# Mutating a nanobody against a HicB family antitoxin

The surface covered by this nanobody had three parts: β-strands bearing tyrosine, valine and glutamine, an acidic loop, and a helix presenting a phenylalanine between charged residues. It belonged to a type II toxin-antitoxin system HicB family antitoxin from *Rubrobacter*.

Target: MEKRSETMRRFAVAIHPDPEDGGFVASIPSLPGVYGQGETEEEALEDVKAALEFTLESMAERGEELPAGDEIVRELAV

Starting nanobody: QVQLVESGGGLVQVGGSLRLSCVVSGSDISEYNVGWYRQAPGKRREMVADIYTNGDIRYAGSVKGRFTISRDNAKKTSYLQMNNVKPEDTGVYYCRLLGPRHYWGQGTQVTVSS

This is the structural model for those sequences.
């Protein structure tokens, strides 16, 4: 019951506009192949979260080592 | 230039079956996740099924067990087999390539009549 650390993984998400079809594309930089999309940033975030959860579940089902997640992400203005 | 052309839409009775096809030109599809999405009038476009480059498949809960997505990379084609269709399956169905780039087809209408 006590060990929930594996369910509290944090991942950095990159979200940006899609210049060709509009809306937004989200990705997980530390997990190539995990993408999401939506008409708003919130929708793209929800979609990539679902894709991430599916990917982690599939990795676990195959017996693959799960990633620990990202530690901390910060933005720098230049 | 990449083009996605969906086909196979039309009118189908509740409980019936329909097979959609998506043919891609202008690119290989082996590097892309292929998805099928649908949009009903007045609603947002929603994911129906995704098939990943490694062959993993994700379905929306509302279609799991009734729909089957597949891909044939050699033919640059994805299929969506729709079985036991319900009125809520009505909408425009789009195929989509998703990777570092993102491409949509124009859609094919599916109408489930009761």
């Amino acid at each position: 019951m006590e060990k929930r650390s594996e369910t509290m993984r944090r991942f950095a998400v990159a979200i940006h506009p899609d210049p060709e079809d509009g809306g937004f594309v989200a990705s997980i930089p530390s997990l190539p192949g995990v993408y999401g999309q939506g008409e708003t940033e919130e929708e793209a975030l929800e979609d990539v979260k679902a894709a991430l959860e599916f990917t982690l579940e599939s990795m676990a089902e195959r017996g693959e080592e799960l990633p620990a997640g990202d530690e901390i992400v910060r933005e720098l203005a230049v | 230039q990449v083009q996605l052309v969906e086909s196979g839409g039309g009118l189908v009775q509740v409980g019936g079956s329909l097979r959609l096809s998506c043919v891609v030109s202008g690119s290989d599809i082996s590097e892309y996740n292929v998805g099928w999405y649908r949009q009903a009038p007045g609603k947002r476009r929603e994911m129906v099924a995704d098939i990943y480059t490694n062959g993993d498949i994700r379905y929306a809960g509302s279609v799991k067990g009734r729909f089957t997505i597949s891909r044939d990379n050699a033919k640059k084609t994805s299929y969506l087999q729709m079985n036991n269709v319900k009125p809520e399956d009505t909408g425009v169905y789009y195929c989509r390539l998703l990777g570092p780039r993102h491409y949509w087809g124009q859609g094919t209408q599916v109408t489930v009549s009761s």

All structures and binding outcomes here were computed rather than measured. Residues are numbered sequentially along each chain, without an antibody numbering scheme. Each design was made from, and compared with, the best nanobody so far, called the parent sequence.

## Design 1: D56G+G99D

In the binder's CDR2, D56 lay against target F54 and formed a salt bridge with target R62, while G99 in CDR3 grazed target Y35. The double mutant was predicted to bind more weakly and could not be placed reliably. Losing the salt bridge may have mattered, but the two mutations' effects could not be separated.

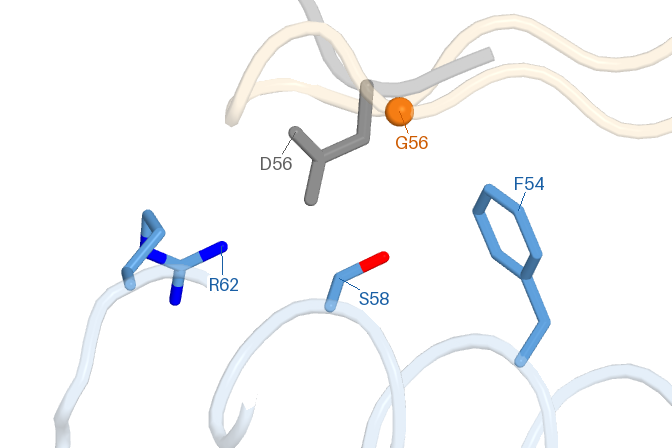
D56G is shown near target F54, S58 and R62, with the old side chain gray, the new one orange and target residues blue. In every panel, a dashed line is a polar contact in that particular model; a bond that most other predictions lack is treated as absent in the text.

## Design 2: I57Y

Binder I57 made only glancing contact with target F54. With tyrosine there, the nanobody underperformed in silico. No dependable pose emerged, and so slight an original contact did not explain the loss.

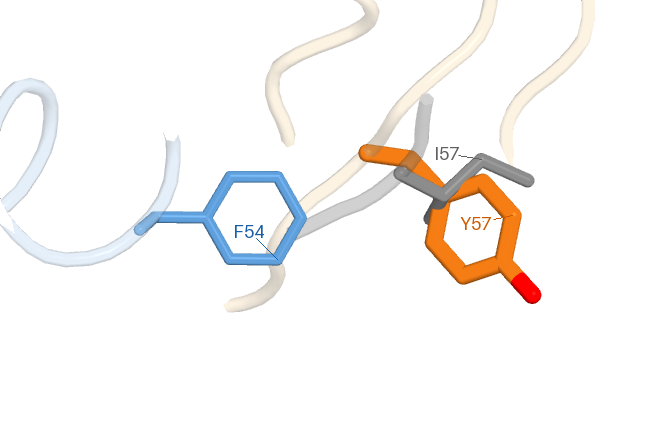
I57Y is shown beside target F54.

## Design 3: P100L

P100, in the binder's CDR3, just brushed target Y35. Leucine was predicted to bind more tightly, and P100L entered the parent sequence.

L100 packed against target Y35, and its backbone hydrogen-bonded to target H16. Binder R101 also gained a salt bridge with target D18, while binder R58 lost one with target D47. Proline restricts the backbone and lacks an amide hydrogen, so replacing it plausibly let the loop settle against the target.

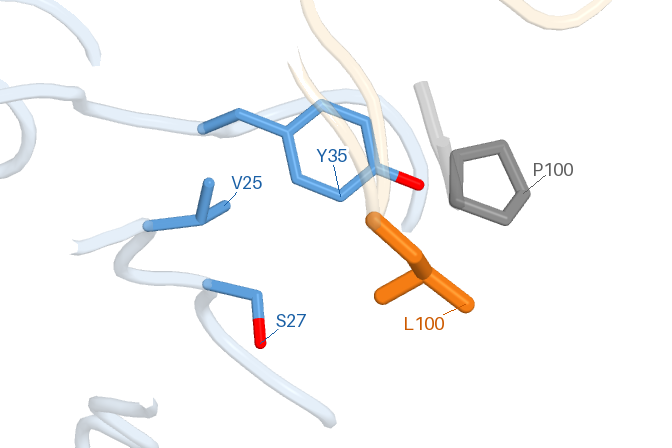
P100L is shown with target V25, S27 and Y35.

## Design 4: L98Y

Binder L98 rested on the target's strands, touching V25, Y35, G36 and Q37. The tyrosine variant was predicted to bind worse. Its placement was uncertain, but a larger ring with a polar tip may have fitted poorly where leucine had sat.

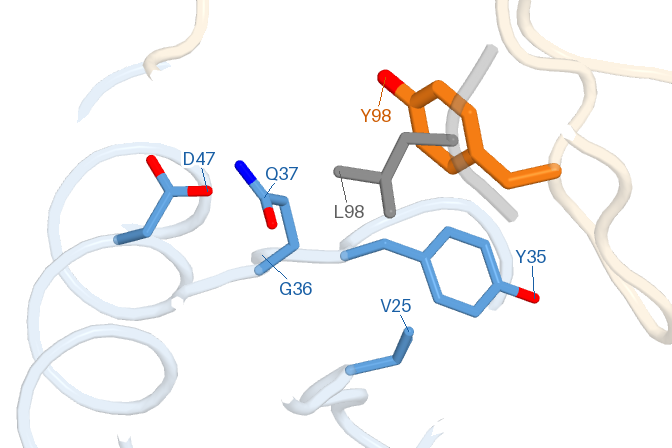
L98Y is shown with target V25, Y35, G36, Q37 and D47.

## Design 5: R58G+G99I

Binder R58 leaned on target F54, and binder G99 lightly touched target V25 and Y35. Together, the mutations were predicted to be severely damaging, and no trustworthy complex resulted. Removing the long arginine, crowding the glycine's position, or both could have been responsible.

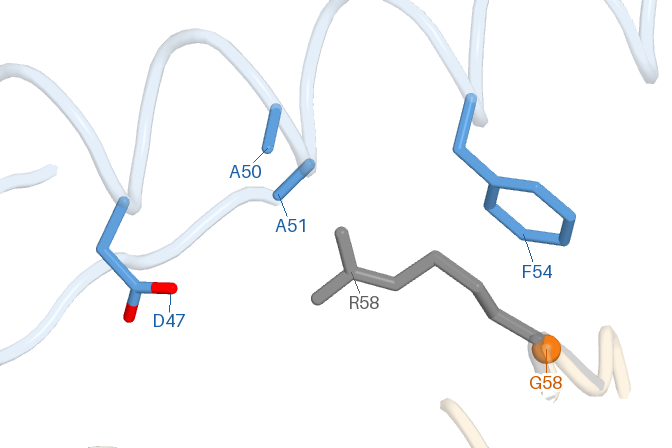
R58G, laid onto the parent's pose, is shown with target D47, A50, A51 and F54.

## Design 6: R58Y

This time binder R58, which contacted target F54, was changed alone. The design was predicted to bind far more weakly and had no reliable pose. An aromatic ring can pack well against phenylalanine, so arginine probably supplied something else, perhaps flexible reach or positive charge.

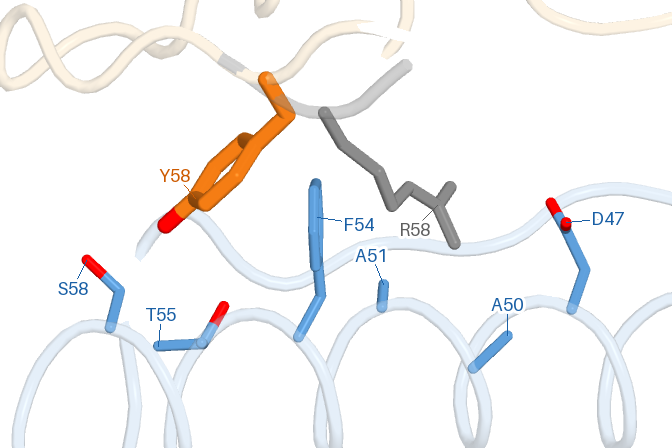
R58Y is shown with target D47, A50, A51, F54, T55 and S58.

## Design 7: N33R+R101F

N33, in the binder's CDR1, hydrogen-bonded to the backbone of target G33, and binder R101 formed salt bridges with target D18 and E20. This pair of mutations underperformed badly in silico, leaving the geometry unresolved. Arginine may have been too long for the backbone bond, and phenylalanine could not pair with the acidic loop, though neither cost was isolated.

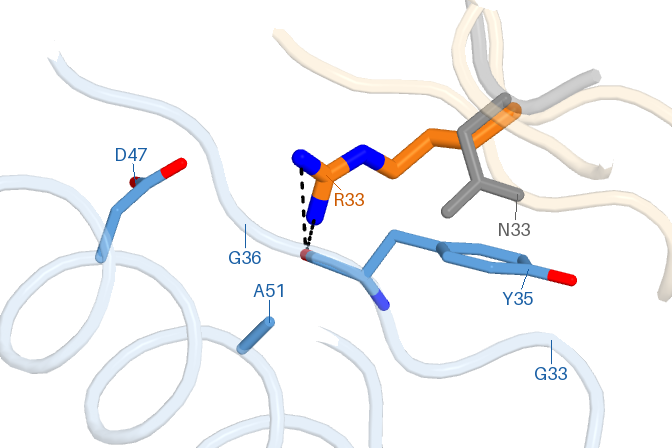
N33R is shown with target G33, Y35, G36, D47 and A51.

## Design 8: Y52F

Binder Y52 packed against F54 on the target's helix. Removing its hydroxyl was predicted to be advantageous, so Y52F joined P100L in the parent sequence.

F52 touched target A51 as well as F54, and the plain ring probably suited this nonpolar patch better. Elsewhere, binder R96 gained contact with target Q37, and binder H102 lost a hydrogen bond to target D18.

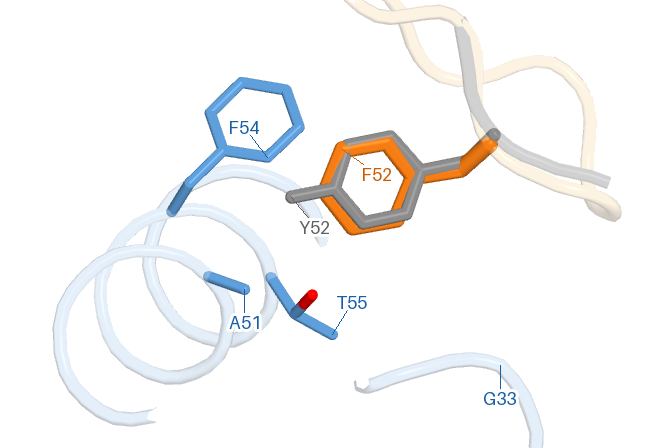
Y52F is shown with target G33, A51, F54 and T55.

## Design 9: L98N

Binder L98 still covered target V25, Y35, G36 and Q37. With asparagine in its place, the nanobody was predicted to bind far worse and could not be positioned with confidence. The two side chains are similar in size, which suggested that leucine's hydrophobic character mattered.

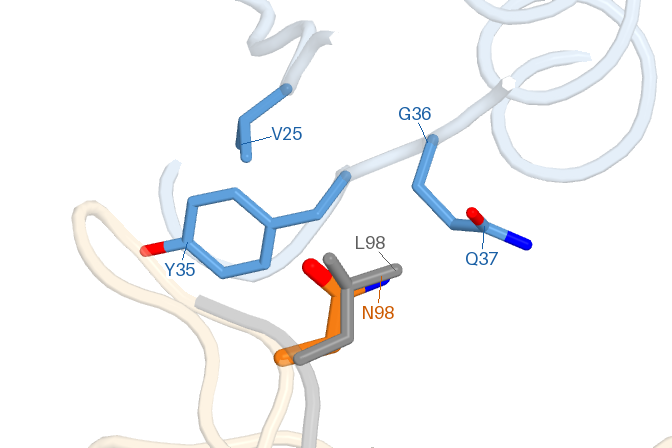
L98N is shown with target V25, Y35, G36 and Q37.

## Design 10: N33R+R58L

These mutations replaced binder N33, bonded to the backbone of target G33, and binder R58, resting on target F54. Predicted binding was much weaker, with no credible pose to inspect. The result agreed with earlier losses involving position 58, although N33R could also have contributed.

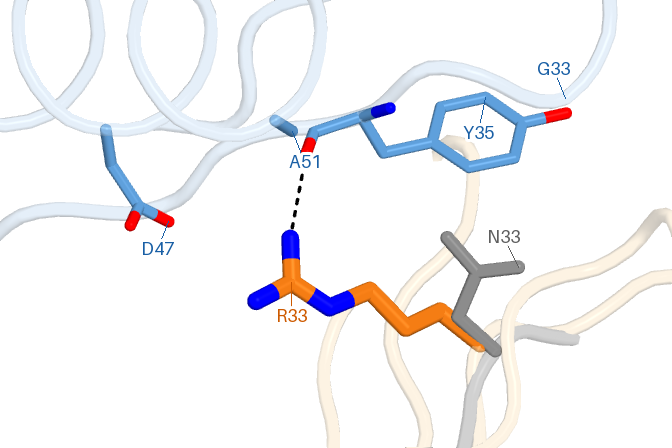
N33R is shown with target G33, Y35, D47 and A51.

## Design 11: R58V

A short, branched valine replaced binder R58 beside target F54. The mutation was predicted to be highly damaging.

V58 still touched target F54, so that contact alone was apparently insufficient. Binder R101 lost its packing against target D18 and a salt bridge with target D21, while binder D56 and H102 gained hydrogen bonds to target S58 and D18, respectively. These mixed changes did not explain so large a loss. Arginine's charge near target D47 may have helped even without a direct salt bridge.

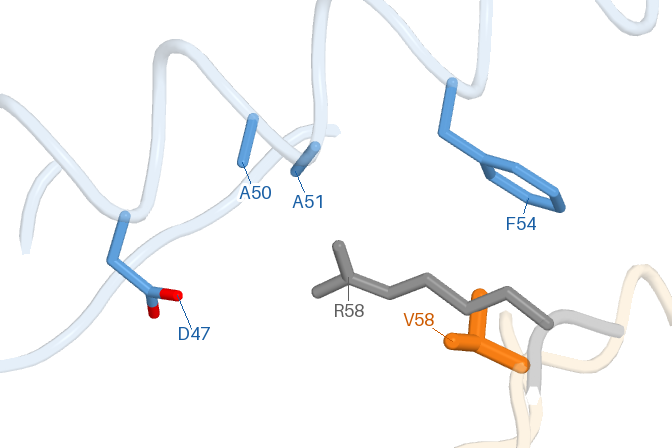
R58V is shown with target D47, A50, A51 and F54.

## Design 12: D56M

Binder D56 touched target F54 and paired with target R62. The methionine variant was predicted to bind far more weakly.

M56 spread along target F54, T55, S58 and R62 but could not form the salt bridge. Binder L98, L100 and R101 also lost packing against target Q37, Y35 and D18, respectively. Broader contact with the helix seemed a poor substitute for a matched charge.

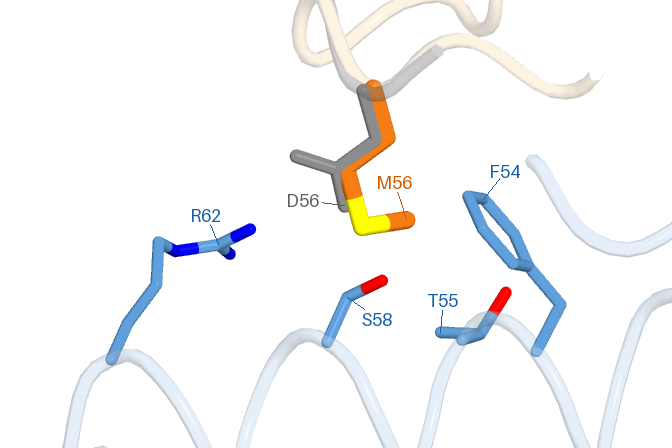
D56M is shown with target F54, T55, S58 and R62.

## Design 13: D56S+L98D

Binder D56 was the charge partner of target R62, and binder L98 lay across the target's strands. Changing both made the design underperform by a wide margin in silico, and its pose was unreliable. Both mutations were plausible causes: serine removed the charge facing R62, and aspartate put one where a hydrophobic group had been.

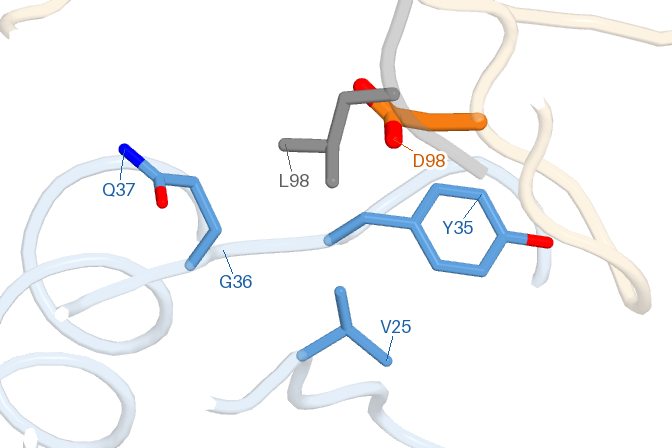
L98D is shown with target V25, Y35, G36 and Q37.

## Design 14: I57M+R96I

Binder I57 skimmed target F54, while binder R96 packed against target Q37. The design was predicted to bind better, and both mutations passed into the parent sequence.

M57 and I96 made much the same contacts as their predecessors. Binder R101 lost packing against target D18 and its salt bridge with target D21, and binder H102 lost a hydrogen bond to target Q37. The contacts did not account for the gain, and neither mutation could be credited alone.

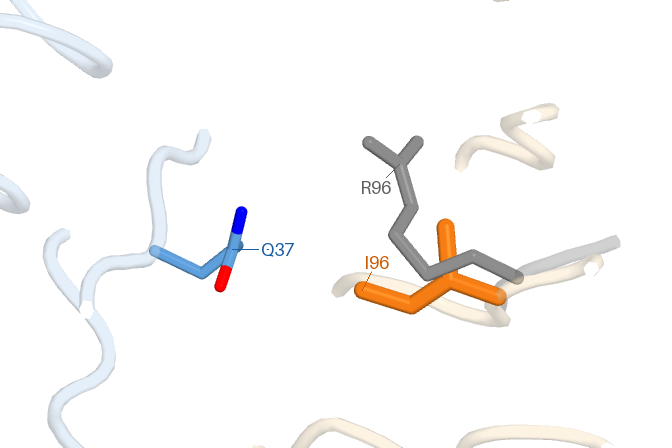
R96I is shown beside target Q37.

## Design 15: M57D+G99V

Binder M57 barely reached target F54, and binder G99 sat at the edge of target V25 and Y35. The variant was predicted to bind far worse and gave no convincing pose. Every design replacing G99 had fared poorly, perhaps because the loop needed glycine's small size or flexibility, but each had carried a second mutation.

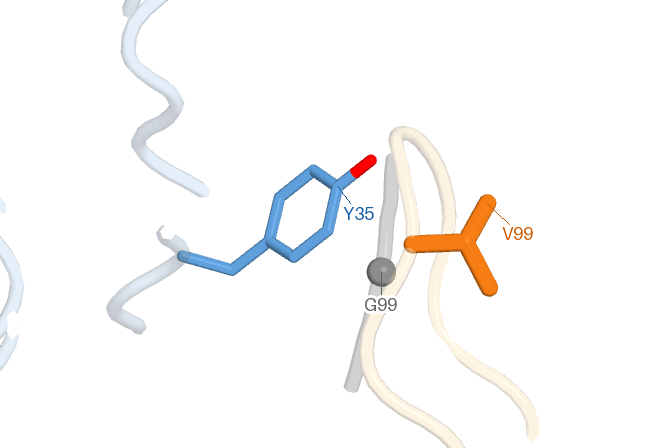
G99V is shown beside target Y35.

## Design 16: I96Q+H102V

Binder I96 contacted target Q37. Binder H102 packed against target D18 and V25, bonded through its own backbone to D18, and hydrogen-bonded to the backbone of target G22. The double mutant outperformed the parent sequence in silico, and both mutations were kept.

V102 retained the packing and the backbone bond to target D18 but lost the bond to G22, while Q96 only grazed target Q37. Valine may have suited the neighbouring target V25, or glutamine a more exposed position, but their contributions were not separated.

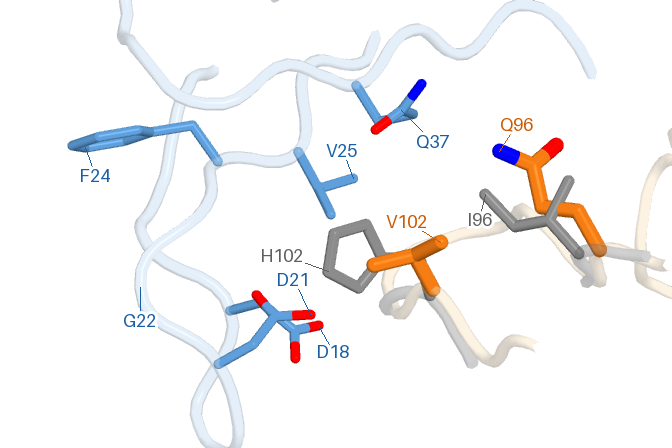
H102V and I96Q are shown with target D18, D21, G22, F24, V25 and Q37.

## The final design: Y52F+I57M+R96Q+P100L+H102V

Design 16 was the best overall. It was predicted to bind far better than the starting nanobody, and its interface was modelled with confidence.

Final nanobody: QVQLVESGGGLVQVGGSLRLSCVVSGSDISEYNVGWYRQAPGKRREMVADIFTNGDMRYAGSVKGRFTISRDNAKKTSYLQMNNVKPEDTGVYYCQLLGLRVYWGQGTQVTVSS

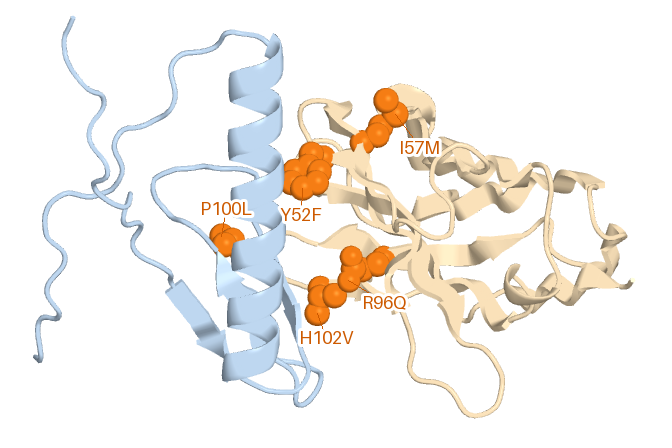
The final complex is shown with the target pale blue, the binder pale orange and the side chains that differ from the start as orange spheres.

## What this target wants from a binder

Along the target's helix, the predictions favored phenylalanine at binder position 52 against A51 and F54, aspartate at 56 opposite R62, and arginine at 58 beside F54. In the final model, binder framework residue R44 also paired with target E43.

Over the strands, they favored leucine at binder positions 98 and 100, both against target Y35, with the backbone of L100 bonded to target H16. At the acidic loop, the best design paired binder R101 with target D18 and E20, and bonded the backbone of binder V102 to D18. Keeping binder G99, R101 and N33, with its bond to target G33, looked prudent, although the evidence came only from paired mutations, as it did for binder M57, Q96 and V102.

The predictions argued against polar or bulky aromatic residues at binder position 98, tyrosine at 57, and removing the charge at 56 or 58, even when the replacement still touched the helix.